Interviewer: What is the target, and where does the binder sit on it?

Designer: It is a TfoX family protein from Alphaproteobacteria, possibly a single domain of it. The site is mostly strands and loops, with an aromatic patch bordered by polar and charged residues. All structures and binding effects here are computed, not measured.

Interviewer: The target sequence is: MRRSQDFFEIDLATARKPDFVDFLEAEFNRLVKVETLRFFGGWQFRAAGKQFAILMRDVLYFIADPAMRAELEAAGSQPFSYHKDGRLVVVGRYFSAPDDVMDDIDKLHHWTARAINIS

The starting design, an 80-residue minibinder, is: SEELERLLEQGRDSKKRFTKEADKEIAKAEKKKGGKLTKNEKLDVATNVFWALGSDKTKEGVNLRVYEKVYDAYLKKIKQ

Computed backbone of the complex, before any changes:
């Protein structure tokens, strides 16, 4: 059971790159050169100097413009959210990848290409 | 120490850049709405700015606790 969503603290002495991050990095690099960096207790993925995705608590989120967001919402995607000071904070910049991208690599690549084309 | 001076500089720079961008985005959202944002709307705008600028600050090696402190102070001013 998760009791805290303190994304702003990370134990760098014990932090490691999860196998899932390695997998995503490898798949993204099939499309374009991707830089993977830590980001607020999770990971970010960048292409051509721009962030296009983050991984927070094992959930992949894409940066989406309004058109892509509408498609992601229709596929069941949700915005990134967390609790801070007793309030639910919703970060509309990031929308979760549809549930089936982990079972369908072509879908993962499709959404990744869409996100990379957004600045 | 050199480390302390670096962190203080990061704090000052982060405060200037974050405040400028958050104020700008709030003003833009008020213009689009045609009226003042509620407190919660301002908090949401500031939060989006925090995450957007955070992507570059991580790349630049800025201490994220220093950056988060800047964000928290900004939120407190909205809540007044």
């Amino acid at each position: 059971m998760r009791r805290s969503q303190d994304f702003f603290e990370i134990d760098l002495a014990t932090a490691r790159k999860p196998d899932f991050v390695d997998f995503l990095e490898a798949e993204f690099n099939r499309l374009v050169k991707v830089e993977t960096l830590r980001f607020f207790g999770g990971w970010q993925f960048r292409a051509a100097g721009k962030q296009f995705a983050i991984l927070m608590r094992d959930v992949l989120y894409f940066i989406a413009d309004p058109a892509m967001r509408a498609e992601l919402e229709a596929a069941g995607s949700q915005p990134f959210s967390y609790h801070k000071d007793g309030r639910l904070v919703v970060v509309g910049r990031y929308f979760s990848a549809p549930d089936d991208v982990m079972d369908d690599i072509d879908k993962l690549h499709h959404w990744t290409a869409r996100a990379i084309n957004i600045s | 120490s050199e480390e302390l001076e670096r962190l203080l500089e990061q704090g000052r720079d982060s405060k200037k850049r974050f405040t400028k961008e958050a104020d700008k985005e709030i003003a833009k959202a008020e213009k689009k709405k045609g009226g003042k944002l509620t407190k919660n709307e301002k908090l949401d705008v500031a939060t989006n700015v925090f995450w957007a600028l955070g992507s570059d600050k991580t790349k630049e090696g800025v201490n994220l606790r220093v950056y988060e402190k800047v964000y928290d102070a900004y939120l407190k001013k909205i809540k007044q």

How do they meet?

Designer: On binder helix 2, Phe50 and Trp51 lie against the aromatic patch, which includes target Phe8 and Phe40. Binder Asp56 and Lys59 form salt bridges with target Arg46 and Glu35, respectively. On helix 3, Leu64 and Tyr67 cover target Phe40, while binder Glu68, Tyr71 and Asp72 gather around target Lys84.

Interviewer: Does changing the binder by N48D hurt binding or help it?

Designer: Predicted binding is essentially unchanged. Asn48, on helix 2, only grazes target Val91, Gly92 and Arg93, and aspartate grazes just Gly92. Binder Leu75 gains contact with target Lys84, but binder Glu68 loses its salt bridge there, and both Glu68 and Phe50 leave target Phe8. The starting design remains the running best.

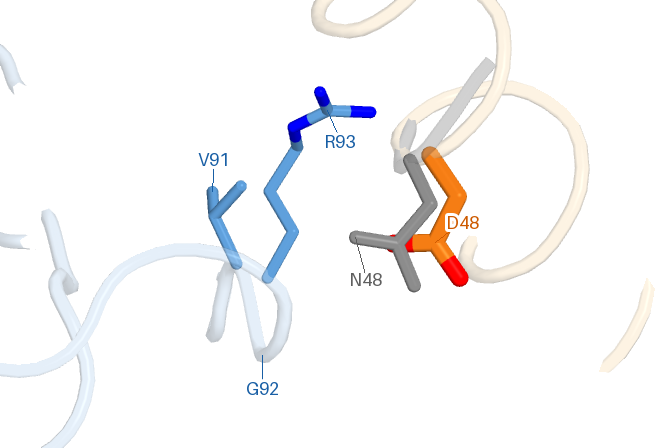
N48D near target Val91, Gly92 and Arg93, with the old side chain gray, the new one orange and target residues blue. The close-ups each come from a single predicted structure, whose polar contacts are dashed; the text follows the consensus of the predictions, so the two can differ.

Interviewer: How does the K79R variant bind compared with the running best?

Designer: Far more weakly, by prediction. Lys79, on helix 3, only brushes target Asp85, yet with arginine the binder has no reliable placement. The charge is conserved, and so faint a contact doesn't explain the loss.

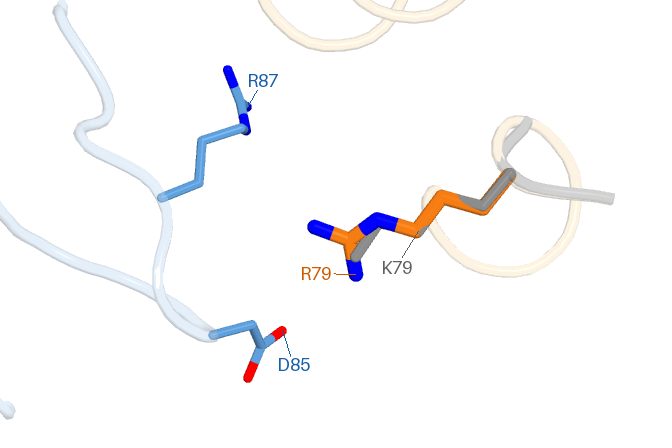
K79R laid onto the earlier design's pose, near target Asp85 and Arg87.

Interviewer: If the running best acquires L43F, which way does binding move?

Designer: Sharply downward, the prediction says. Leu43, on helix 2, rests against target Arg87, and with phenylalanine no dependable complex emerges. A larger, rigid ring may not fit beside that arginine as leucine does.

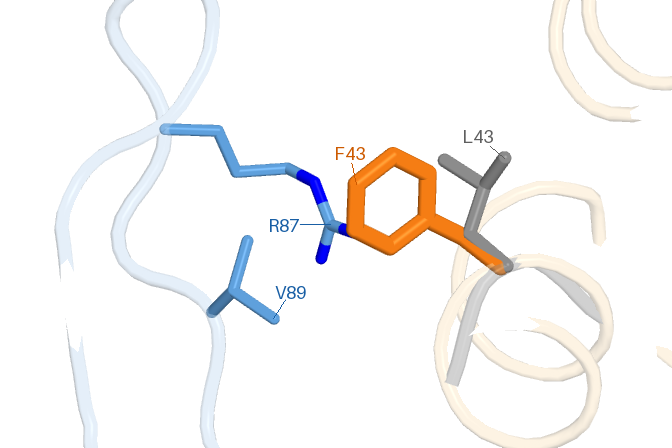
L43F laid onto the earlier design's pose, near target Arg87 and Val89.

Interviewer: Any binding penalty or bonus from G54K?

Designer: A large predicted penalty. Gly54, on helix 2, lightly touches target Phe39 and Phe40, and the lysine variant cannot be placed with confidence. Having no side chain probably lets the helix approach those rings, where a long, charged one would crowd them.

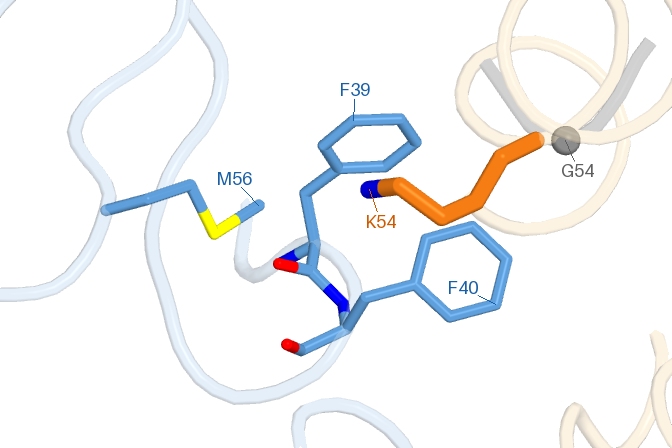
G54K laid onto the earlier design's pose, near target Phe39, Phe40 and Met56.

Interviewer: Would S55E make this binder worse or better?

Designer: Much worse, as modelled. Ser55, on helix 2, makes backbone hydrogen bonds with target Gln44 and Arg46 and sits against Gln51. Glutamate could in principle pair with that arginine, but no convincing pose appears. The space may be too tight for it.

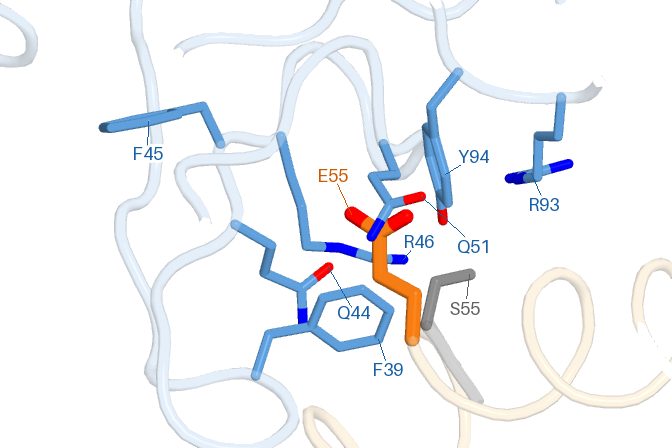
S55E laid onto the earlier design's pose, near target Gln44, Arg46 and Gln51.

Interviewer: Does N40D favour binding or disfavour it?

Designer: It favours predicted binding, and this variant becomes the running best. Asn40, on helix 2, skims target Arg87, while aspartate has no lasting target contact. Farther along, binder Ser55 adds hydrogen bonds to target Gln44 and Arg46, and binder Thr47 leaves target Val89. A negative charge may suit the neighbourhood of target Arg87, though no steady salt bridge supports that inference here.

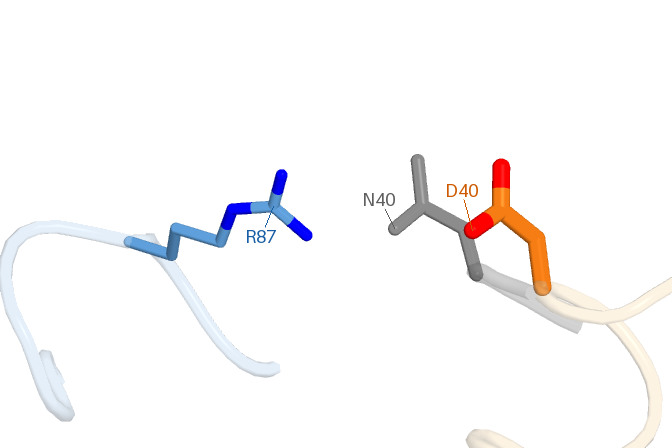
N40D near target Arg87.

Interviewer: Does adding T58N hurt binding or help it?

Designer: Computed binding is about the same. Thr58, on helix 2, lies against target Phe39. Asparagine keeps that contact and hydrogen-bonds to target Gln44 and the backbone of Arg38, while binder Lys59 settles against target Glu35 and Arg46. The extra contacts bring no clear gain, so the running best still carries only N40D.

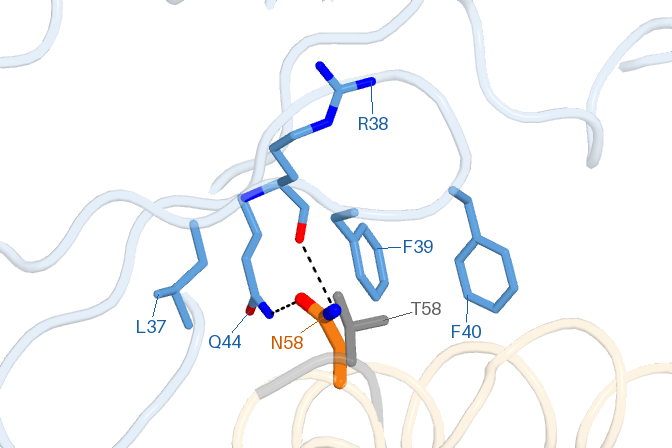
T58N near target Arg38, Phe39 and Gln44.

Interviewer: Describe how the E68D variant binds compared with the running best.

Designer: It is predicted to bind more weakly. Glu68, on helix 3, touches target Phe8 and forms a salt bridge with Lys84. With aspartate the binder adopts a different pose, in which that residue meets target Arg38 and Phe39 and hydrogen-bonds to the backbone of Phe40 and Gly41. The charge is the same, so glutamate's extra reach may help hold the original arrangement.

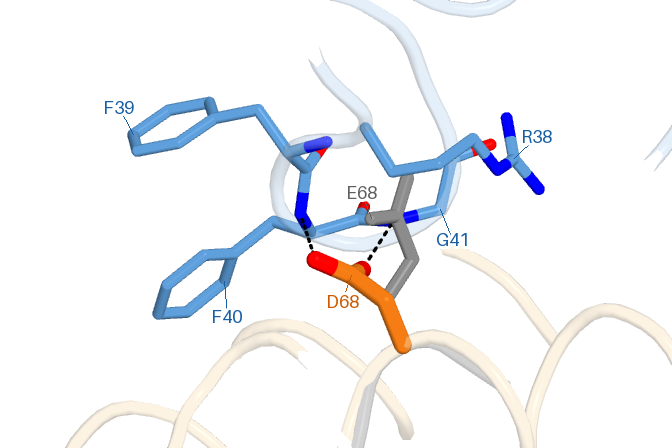
E68D with the old binder laid onto the new pose, near target Arg38, Phe39, Phe40 and Gly41.

Interviewer: Suppose the running best takes on L75Y. Where does binding go?

Designer: Downward, in the prediction. Leu75, on helix 3, has no stable target contact, whereas tyrosine reaches target Lys84. The pose shifts, however: binder Phe50 leaves target Phe8, and binder Ser55 loses its added hydrogen bonds to target Gln44 and Arg46. Accommodating the ring seems to cost more than it returns.

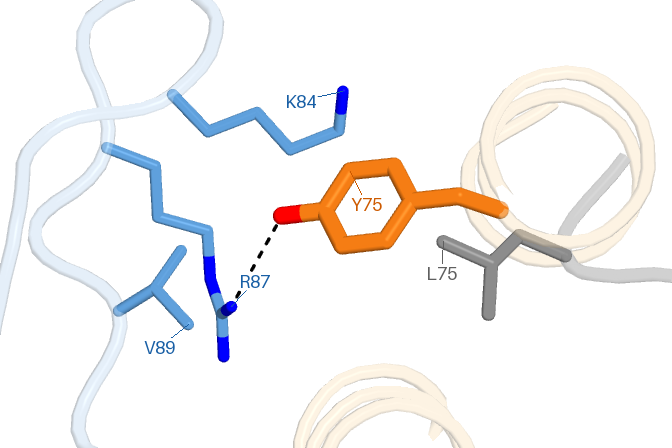
L75Y near target Lys84, Arg87 and Val89.

Interviewer: Is there a penalty or a bonus from S55L?

Designer: A heavy computed penalty, with no trustworthy pose. Binder Ser55 fits against target Gln51 while hydrogen-bonding to Gln44 and Arg46. Leucine has no hydroxyl and, like glutamate, is larger than serine, which again suggests a shortage of room.

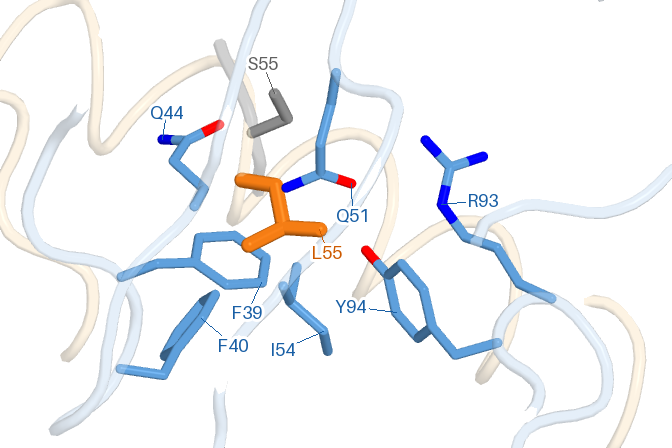
S55L laid onto the earlier design's pose, near target Phe39, Gln44 and Gln51.

Interviewer: Would K57M leave the binder worse at binding or better?

Designer: Better, by prediction, so the running best is now N40D/K57M. Neither lysine nor methionine at this helix 2 position keeps steady contact with the target, so the contacts don't explain the gain. Removing a positive charge might help near a site rich in arginine, or methionine might support the binder's own fold.

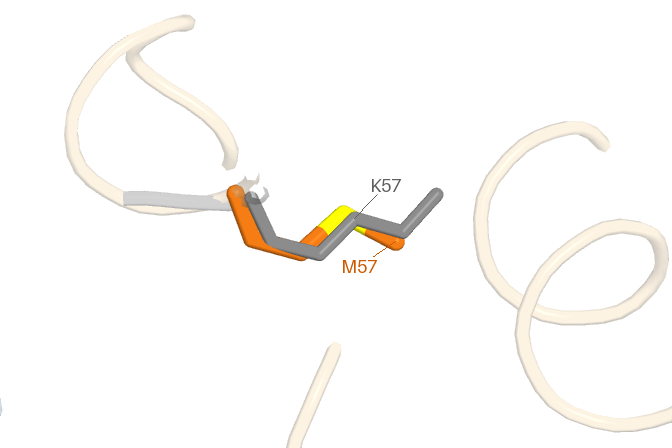
K57M, with no target residue close enough to be drawn.

Interviewer: Is L75F favourable for binding or unfavourable?

Designer: Unfavourable, as modelled. Like tyrosine, phenylalanine reaches target Lys84 where binder Leu75 has no steady partner. Binder Asp40 gains a salt bridge with target Arg87, and binder Thr47 and Lys59 gain contact with target Val89 and Glu35, respectively. But binder Thr58 leaves target Phe39, and binder Glu68 loses its bridge to target Lys84. Both rings tried here appear to disturb the interface elsewhere.

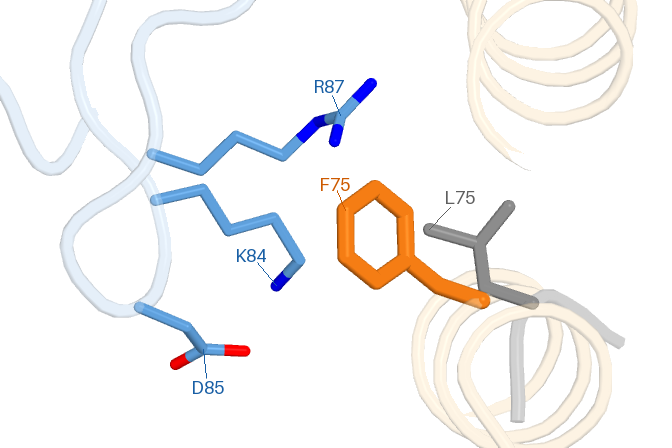
L75F near target Lys84, Asp85 and Arg87.

Interviewer: Does S55N hurt or help?

Designer: It hurts predicted binding badly. Of binder Ser55's contacts with target Gln44, Arg46 and Gln51, asparagine retains only hydrogen bonding to Arg46. Binder Lys59 moves against that arginine, but binder Asp56 loses its salt bridge to it, and binder Ala52 and Thr58 part from target Arg93 and Phe39. Charged, hydrophobic and neutral polar replacements all fare poorly, pointing to size as the likely shared problem.

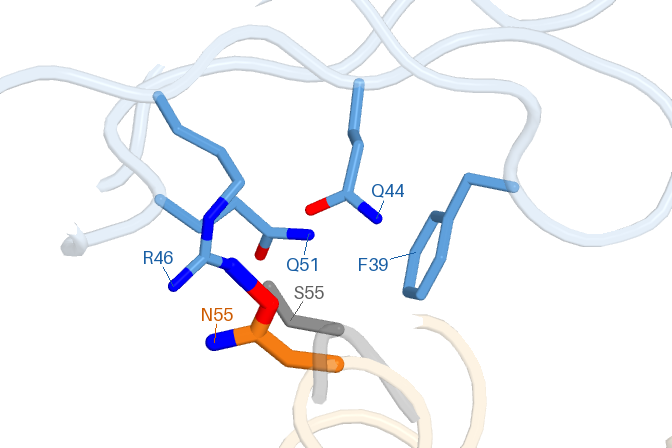
S55N near target Phe39, Gln44, Arg46 and Gln51.

Interviewer: How does the A52I variant compare with the running best?

Designer: It is expected to bind more weakly. Alanine and isoleucine at this helix 2 position both touch target Arg93, and binder Lys59 and Arg65 gain contact with target Glu35 and Leu12. Those contacts don't account for the decline. One possibility is that isoleucine, which branches close to the backbone, suits the helix less well.

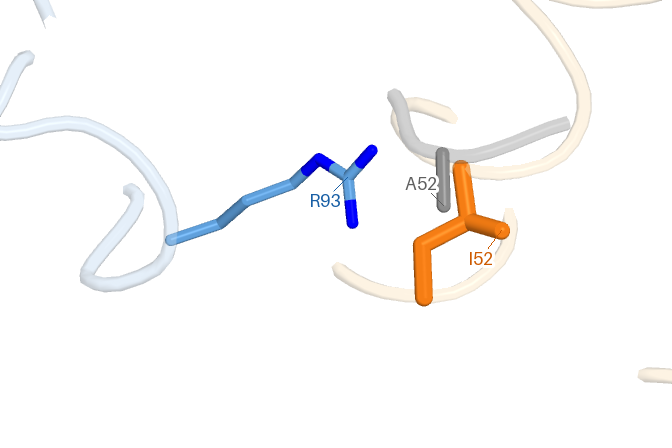
A52I near target Arg93.

Interviewer: With W51I, which direction would binding move?

Designer: Steeply downward, according to the prediction. Binder Trp51 nestles among target Phe8, Phe39, Phe40, Met56, Phe80, Tyr82, Val91 and Tyr94, and hydrogen-bonds to Tyr82. Isoleucine reaches only Phe39 and Val91. The pose shifts, and binder Thr58 and Tyr67 lose target Phe39 and Phe40. Being hydrophobic is apparently not enough without the broad ring to fill this pocket.

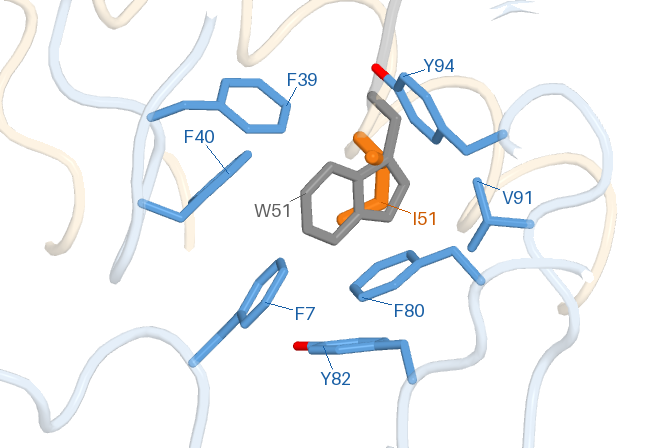
W51I near target Phe39, Phe40, Tyr82 and Val91.

Interviewer: Any penalty or bonus from T58N on the N40D/K57M design?

Designer: A predicted bonus, and the change joins the running best. Here binder Thr58 already touches target Phe39 and hydrogen-bonds to Gln44. Asparagine preserves both and also bonds to the backbone of target Arg38, plausibly because its amide reaches farther. Binder Lys59 gains contact with target Arg46. Asparagine makes these same contacts without Met57, where it is neutral, so they don't explain why the outcomes differ.

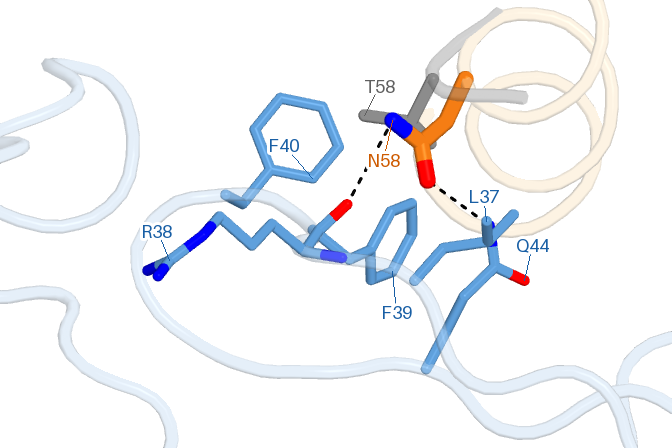
T58N near target Leu37, Arg38, Phe39 and Gln44.

Interviewer: Does W51A favour binding or disfavour it?

Designer: It strongly disfavours modelled binding. Of the whole pocket around binder Trp51, alanine touches only target Tyr94. Binder Asn48 gains hydrogen bonds to the backbone of target Gly92 and Arg93, but binder Ser55 and Asn58 lose backbone hydrogen bonds with target Gln44 and Arg38, respectively. As with isoleucine, the pocket is probably left underfilled, so tryptophan stays.

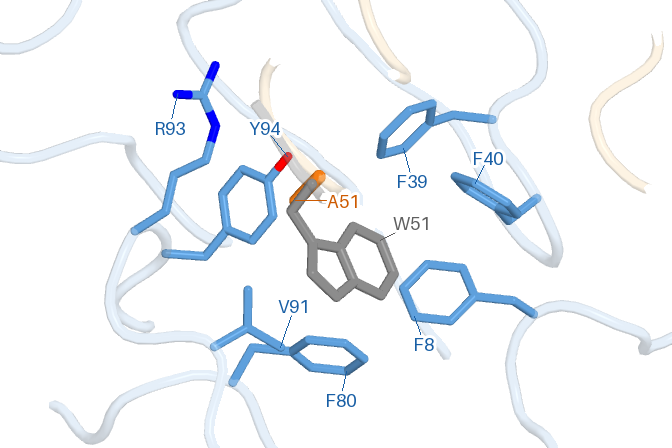
W51A near target Phe8, Phe39, Phe40 and Tyr94.

Interviewer: Which design is best overall?

Designer: N40D/K57M/T58N. Its predicted binding is far better than the starting design's, and its interface is modelled with confidence. Its sequence is: SEELERLLEQGRDSKKRFTKEADKEIAKAEKKKGGKLTKDEKLDVATNVFWALGSDMNKEGVNLRVYEKVYDAYLKKIKQ

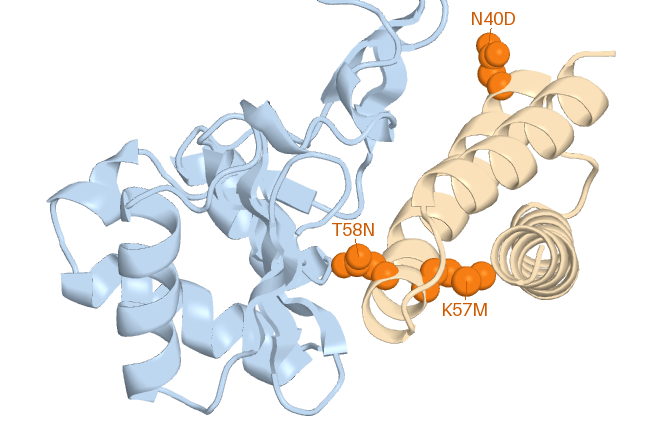
The whole final complex, with the target pale blue, the binder pale orange and the side chains changed by N40D/K57M/T58N as orange spheres.

Interviewer: What does this target want from a binder?

Designer: The predictions favour tryptophan at binder position 51 to fill the aromatic pocket, supported by Phe50, Leu64 and Tyr67 around target Phe40. Nearby they favour small binder residues: alanine at 52, glycine at 54 and serine at 55. At the polar border, the best design has Asn58 reaching the target backbone, Asp56 and Lys59 pairing with target Arg46 and Glu35, and binder Glu68 and Asp72 pairing with target Lys84. Binder Asp40 and Met57 are favoured too, despite lacking steady contacts, and the gain from Asn58 appears only with Met57 present.

The predictions argue against shrinking binder position 51, enlarging 52, 54 or 55, shortening the acid at 68, putting aromatic rings at 43 or 75, or placing arginine at 79. They favour keeping the close fit of helix 2 over gaining a contact at the edge that disturbs it.